# Mutating a minibinder against an archaeal sulfur carrier

The starting design was a 66-residue minibinder that laid two helices against the molybdopterin synthase sulfur carrier subunit of an unclassified Candidatus Bathyarchaeota. Nothing was measured in the lab; all structures and binding effects here are a model's predictions.

Target: MSARALPVLVSKSLHVSVRFFTTLREVTGKKEETLEFPKGKTVTVDRVLKRLTQRYGREFVEYVYDGKTGEVKGFIQFLVNGRSTSSLKGLATRLADGDVLAIIPPVGGG

Starting binder: SELEELEEQERRVKRMLRSYIREFRRLRRTGADPDKIESYLEVIFLLAELLANIRARKRKARKASQ

This is the structural model for those sequences.
């Protein structure tokens, strides 16, 4: 019986917790969700949003993205471990294993 | 500048916090679902903490520019 020697190509997953509030709890049906990503590529807020789009579909897209520009609505607050991404790198802000992303929508659904 | 950016962030967060407090009060008055009311209160606490952090960073930025 021979051992396999490919440990360099095996990477652990990166876990990011996403917290939903107000209307986004209604859209997702959840207060929070943990997402898993391969560690081989950088995980950003934007990449997390794309994963959430894949999971929740049109209702999430229409709430978070401007239908005319296709960009994330400017008045949504994104907090990474309690810090606003506005004081970091915006949607390009990198997430580490165990990080918490809070998505705070405007009042009234936007 | 850093200070101008922090002042803009403070304005946005204050406006958002004010709107959340207004809606929280409305939801309580109309007898909305308790879980919904709680979610608005959670956001109010998060925004208040964020606002405090912004104000602290403004003080630090002003001191560094003297």

On the binder's first helix, Met16 and Tyr20 met the target around Ile104. On the second, Val43 and Leu46 covered target Phe21 and Ile104, while Ser39 and Tyr40 sat against target Thr22. Nearby, binder Lys36 and Glu42 formed salt bridges. Below, residues are the binder's unless labelled as the target's.

## Tyr20Phe + Arg57Tyr

Tyr20 touched target Thr22, Ile104 and Val107 and hydrogen-bonded to the target's Pro105 backbone; Arg57 bonded to target Ser87. The mutant was predicted to bind worse. Lacking a hydroxyl, Phe20 kept only the hydrophobic contacts, and Tyr57 found no stable partner. Either loss could have mattered.

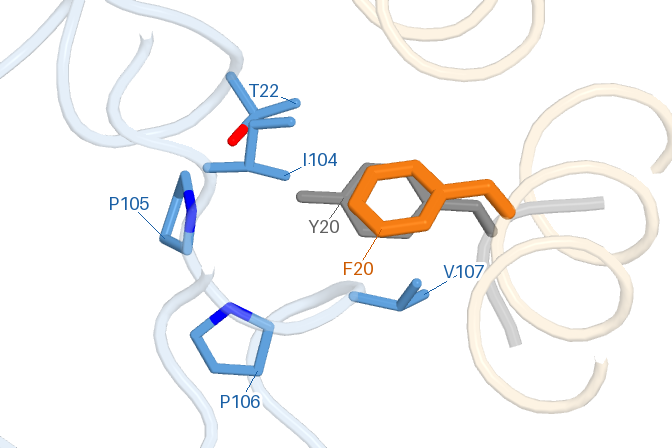
Tyr20Phe, old side chain gray and new orange, with target residues including Thr22 and Pro105 in blue. Each close-up shows one of several predicted models, with close polar atoms joined by dashes; the text follows the consensus of the predictions, so the two can differ.

## Ser39Asp + Leu50Val

Ser39 hydrogen-bonded to the target's Thr22 backbone and touched its Arg25; Leu50 met target Ser84. Predicted binding was stronger, making this the running best. Asp39 kept the bond, reached target Phe21 and formed a salt bridge with target Arg25, while Val50 met target Leu79. Charge pairing and hydrophobic contact may both have helped.

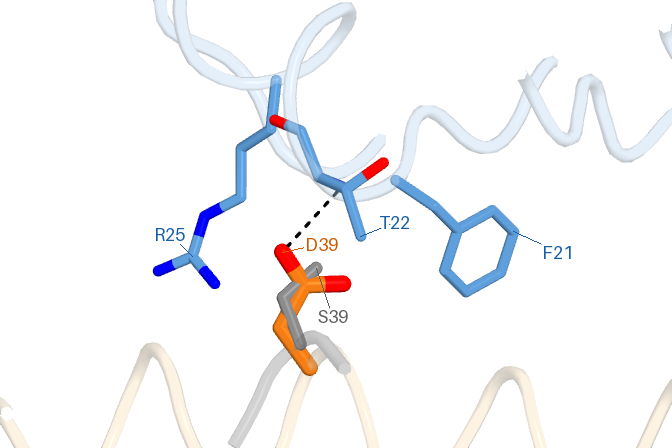
Ser39Asp beside target Phe21, Thr22 and Arg25.

## Met16Ile + Glu23Leu

Met16 spanned target Phe75, Gln77 and Ile104; Glu23 touched target Val107. This pair came out behind in the prediction. Leu23 preserved its contact, but Ile16 retained only target Gln77, suggesting that a branched side chain lacked methionine's reach.

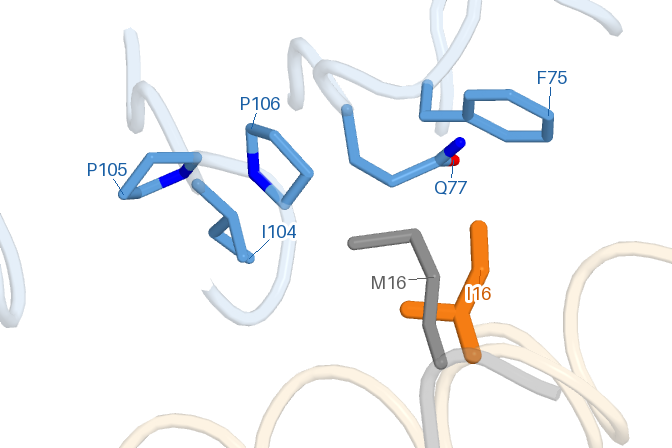
Met16Ile with target Phe75, Gln77 and Ile104.

## Glu5Tyr + Glu8Arg

Neither glutamate, early in the first helix, had a lasting target contact. Predicted binding was about unchanged, and the mutations were not kept. Tyr5 hydrogen-bonded to the target's Ser86 backbone, with no evident net benefit, while Arg8 remained unengaged.

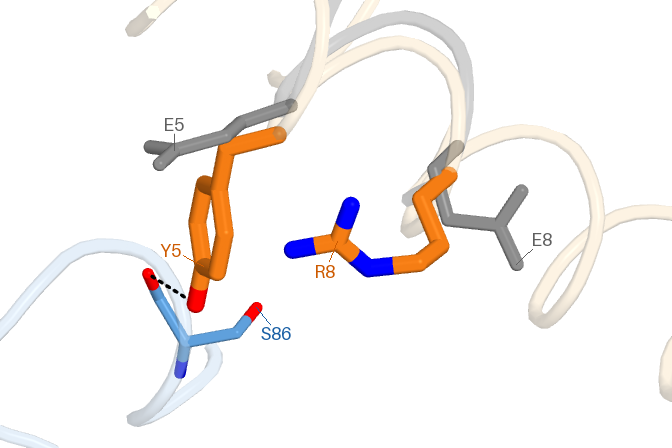
Glu5Tyr + Glu8Arg with target Ser86.

## Tyr40Glu + Arg57Tyr

Tyr40 rested against target Thr22, and Arg57 against target Ser87. The modelled interaction got much weaker. Although Tyr57 hydrogen-bonded to target Arg83, Glu40 only grazed target Thr22, and Asp39 lost target Phe21. Replacing an aromatic surface with a charge plausibly loosened this patch.

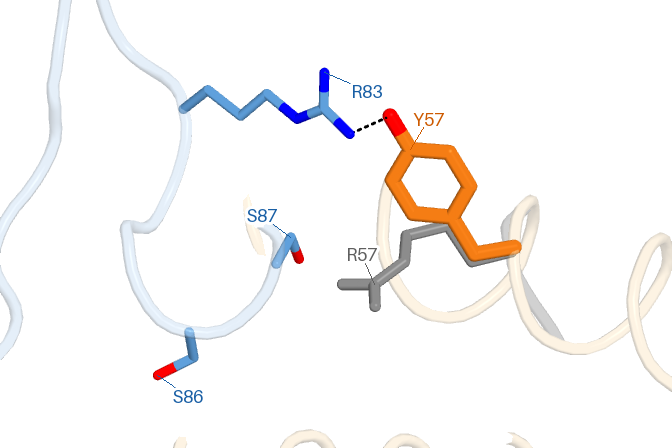
Arg57Tyr near target Arg83, Ser86 and Ser87.

## Glu23Gln + Lys36Tyr

Glu23 contacted target Val107, while Lys36 only brushed target Glu26. Together the mutations were predicted to be damaging. Gln23 held its contact, and Tyr36 hydrogen-bonded to target Glu26. Tyr36 also leaned on target Thr22 as Asp39 lost its packing there, so the ring may have crowded its neighbour.

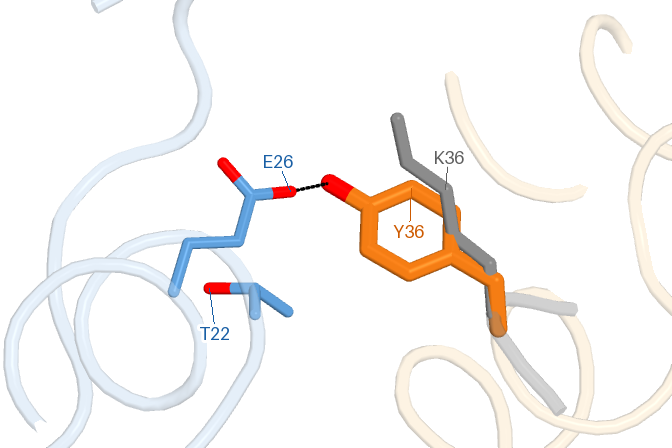
Lys36Tyr beside target Thr22 and Glu26.

## Tyr20Gln + Tyr40Asn

Both tyrosines touched target Thr22, with Tyr20 hydrogen-bonding to it and to target Pro105. The mutant fell far behind in the prediction. Gln20 retained only target Val107, Asn40 scarcely reached the target, and Asp39 lost its backbone bond. Smaller amides apparently could not fill the space left by the rings.

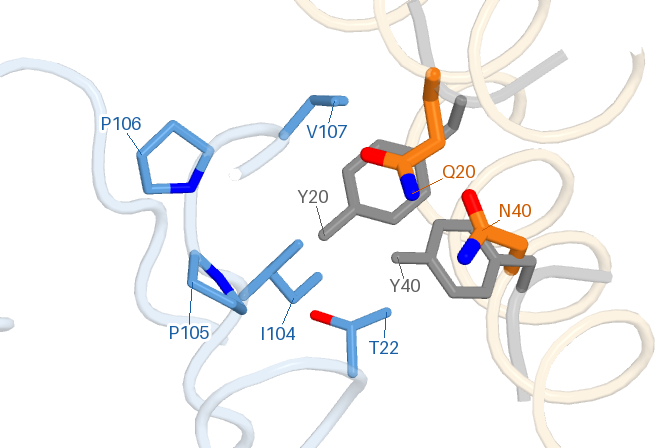
Tyr20Gln + Tyr40Asn with target Thr22, Ile104 and Val107.

## Asp39Ser + Val43Ile

Asp39 engaged target Phe21, Thr22 and Arg25; Val43 lay against target Phe21 and Ile104. Predicted binding was much weaker. Ser39 kept only the backbone bond, giving up the salt bridge. Ile43 retained valine's partners, but Tyr20 lost target Thr22, so the extra bulk may have disturbed the fit.

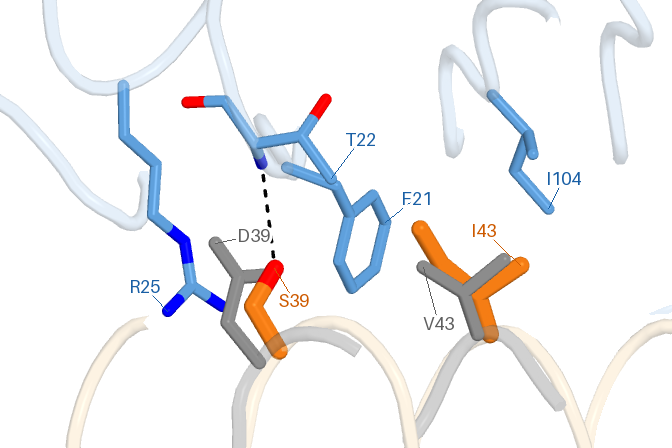
Asp39Ser + Val43Ile with target Phe21, Thr22, Arg25 and Ile104.

## Tyr20Phe + Leu46Phe

Tyr20 bonded to target Thr22 and Pro105, while Leu46 touched target Phe21, Leu79 and Ile104. The modelled interaction got weaker. Phe20 lost those hydrogen bonds, Phe46 traded target Leu79 for target Ala102, and the binder shifted. The missing hydroxyl, the larger ring or both could have been responsible.

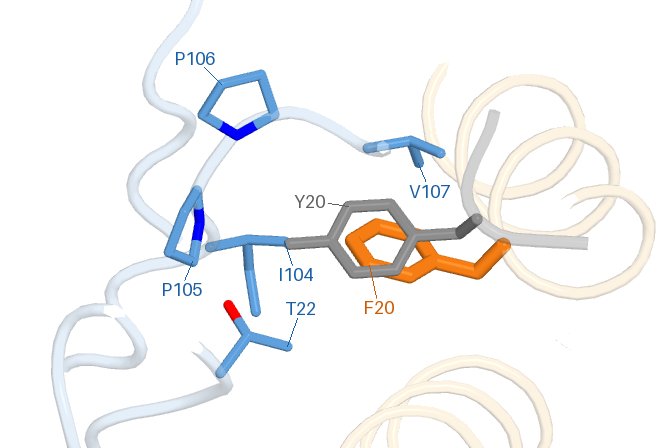
Tyr20Phe near target Thr22, Ile104 and Pro105.

## Arg12Lys + Asp39Met

Arg12 hydrogen-bonded to the target's Gly74 backbone and touched its Phe75; Asp39 paired with target Arg25. The pair was predicted to be tolerated, leaving the running best unchanged. Lys12 made only glancing contact. Met39 lost aspartate's polar bonds but still covered target Phe21, Thr22 and Arg25, so nonpolar packing perhaps compensated.

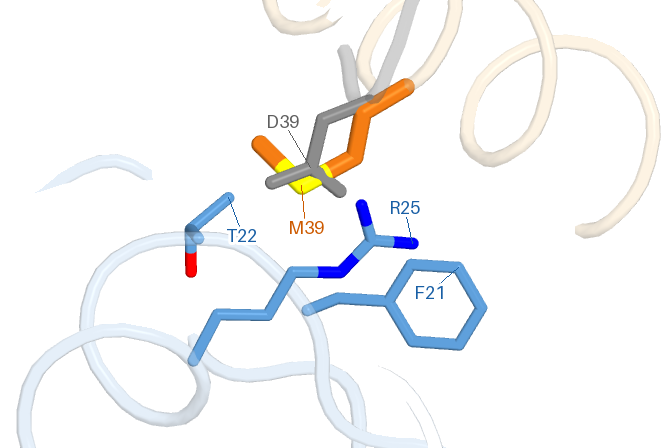
Asp39Met beside target Phe21, Thr22 and Arg25.

## Met16Thr + Tyr20Lys

Met16 and Tyr20, a helical turn apart, converged on target Ile104. This mutant was predicted to bind far worse. Thr16 hardly reached the target, and Lys20 touched only target Thr22. A short polar residue and a charged one probably left the hydrophobic surface poorly covered.

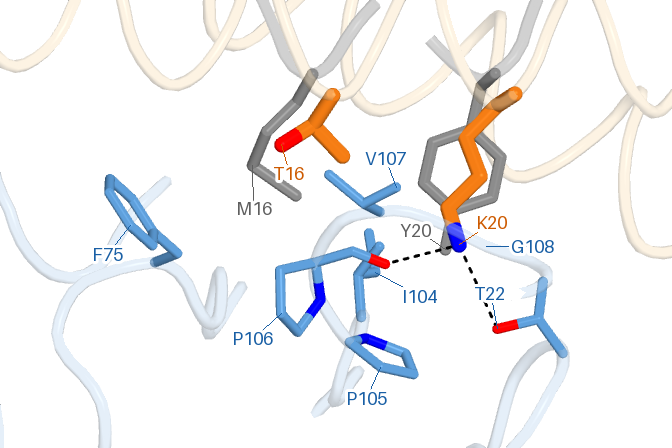
Met16Thr + Tyr20Lys with target Thr22, Phe75 and Ile104.

## Val13Ala + Glu42Arg

Val13 skimmed target Gln77; Glu42 touched target Phe21 and formed a salt bridge with target Arg19. The mutant came out about level in the prediction and was not kept. Ala13 made no regular contact, while Arg42 still touched target Phe21 but sat near the target's positive Arg25. The contacts did not explain why this reversal was tolerated.

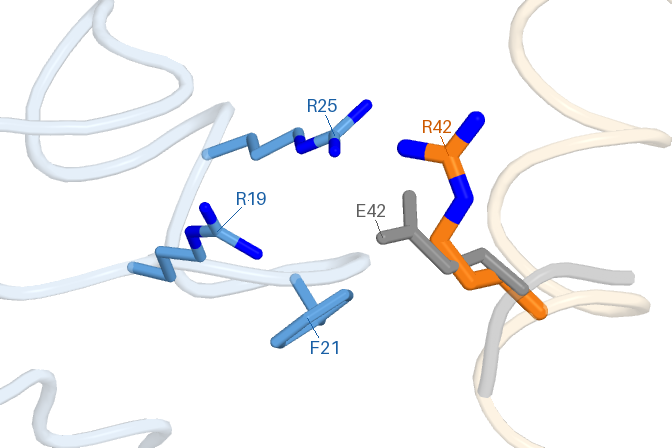
Glu42Arg among target Arg19, Phe21 and Arg25.

## Arg12Lys + Val43Ile

Arg12 contacted target Gly74 and Phe75, and Val43 met target Phe21 and Ile104. Predicted binding was weaker. Both replacements kept those partners, yet Tyr20 and Asp39 lost their hydrogen bonds to target Thr22. As before, isoleucine's added bulk may have unsettled its neighbours.

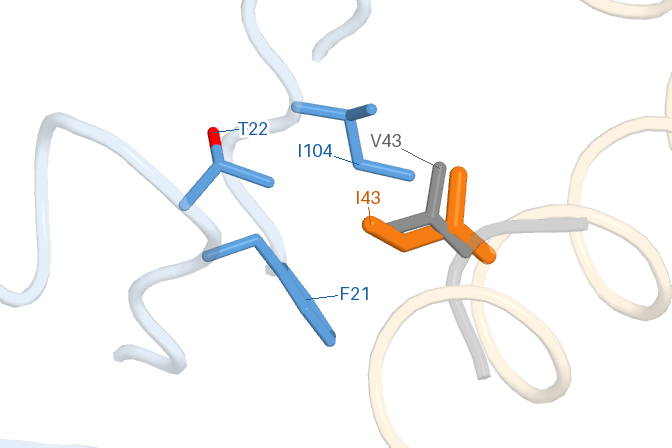
Val43Ile with target Phe21, Thr22 and Ile104.

## Met16Asn + Asp39Glu

Met16 lay across target Phe75, Gln77 and Ile104, while Asp39 bonded to target Thr22 and Arg25. The combination was predicted to be damaging. Glu39 preserved the backbone bond and salt bridge, whereas Asn16 made only faint contacts, making the loss of methionine the likelier cause.

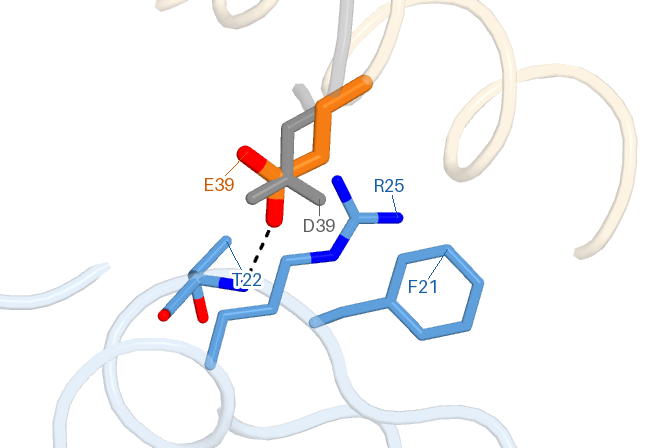
Asp39Glu beside target Phe21, Thr22 and Arg25.

## Glu5Tyr + Glu38Ala

Neither glutamate, one on each helix, consistently touched the target. The mutant came out ahead in the prediction and became the running best. Tyr5 both rested against target Ser86 and bonded to its backbone, and Met16 gained target Ile76. Ala38 stayed out of contact, but since Glu5Tyr had brought no gain alongside Glu8Arg, the tyrosine could not take sole credit.

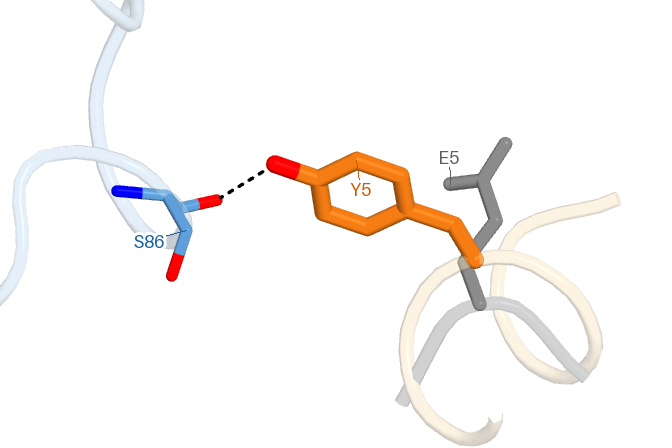
Glu5Tyr next to target Ser86.

## Gln9His + Asp39Met

Gln9 touched target Ser86, and Asp39 bonded to target Thr22 and Arg25. Against the new running best, the modelled interaction got weaker. His9 added a hydrogen bond to target Ser84, but Met39 lost the polar bonds, and Arg12, Arg15 and Met16 all left target Phe75. Because Met39 had been tolerated earlier, the first-helix losses may have mattered more.

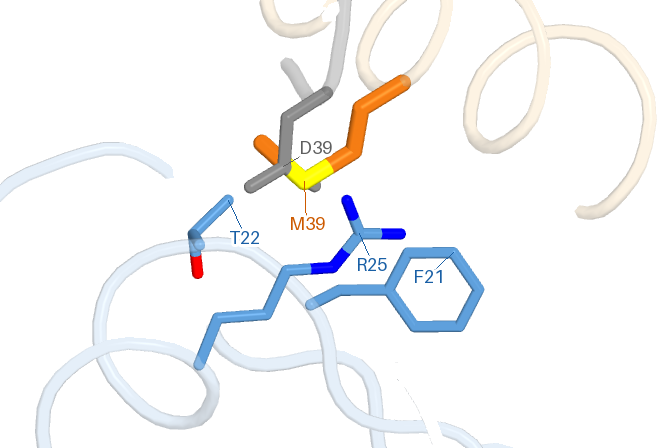
Asp39Met with target Phe21, Thr22 and Arg25.

## Asp39Gln + Tyr40Lys

Asp39 paired with target Arg25, while Tyr40 covered target Thr22. The mutant was predicted to bind worse. Neutral Gln39 kept everything except the salt bridge, Lys40 contacted target Val107 instead, and the first helix again lost target Phe75. Removing the charge and the ring may each have contributed.

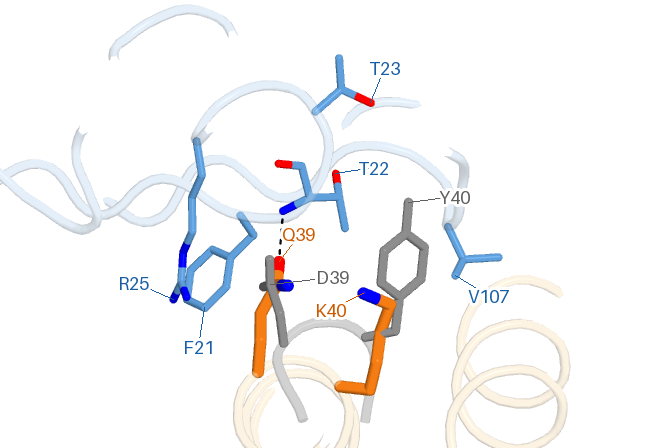
Asp39Gln + Tyr40Lys with target Thr22, Arg25 and Val107.

## Met16Pro + Tyr20Lys

Met16 touched target Phe75, Ile76, Gln77 and Ile104; Tyr20 bridged target Thr22 and the Pro105 loop. Predicted binding was far weaker. Lys20 still bonded to target Pro105 but lost target Thr22 and Ile104, and Pro16 merely grazed target Phe75. Proline, which cannot donate a backbone hydrogen bond, may also have strained the helix.

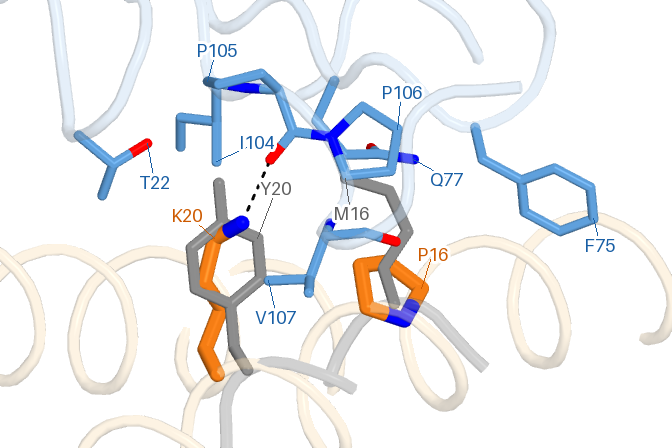
Met16Pro + Tyr20Lys with target Phe75, Ile104 and Pro105.

## The final design

The overall best carried Glu5Tyr + Glu38Ala + Ser39Asp + Leu50Val. It was predicted to bind far better than the start, with a confidently modelled interface.

Final binder: SELEYLEEQERRVKRMLRSYIREFRRLRRTGADPDKIADYLEVIFLLAEVLANIRARKRKARKASQ

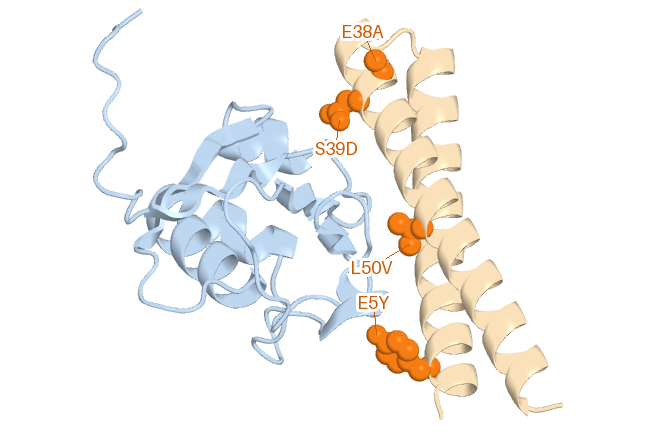
The final complex, target pale blue and binder pale orange, with mutated side chains as orange spheres.

## What this target wants

The predictions favored a long, flexible hydrophobic residue at binder position 16 and tyrosines at 20 and 40, covering target Phe75, Ile104 and Thr22. Tyr20 offered both a ring and a hydrogen-bonding hydroxyl. Aliphatic Val43, Leu46 and Val50 suited the surface around target Phe21 and Leu79. Asp39 complemented target Arg25, although methionine was tolerated in one pairing, and Tyr5, accompanied by Ala38, added contact at target Ser86.

The predictions disfavored mutants with shorter or branched residues at 16, replacements for Tyr20 or Tyr40, extra bulk at 43 or 46, or tyrosine at 36 or 57. Since all mutations came in pairs, these preferences remain inferences, but new peripheral bonds generally did not make up for disturbing the contacts around target Thr22 and Ile104.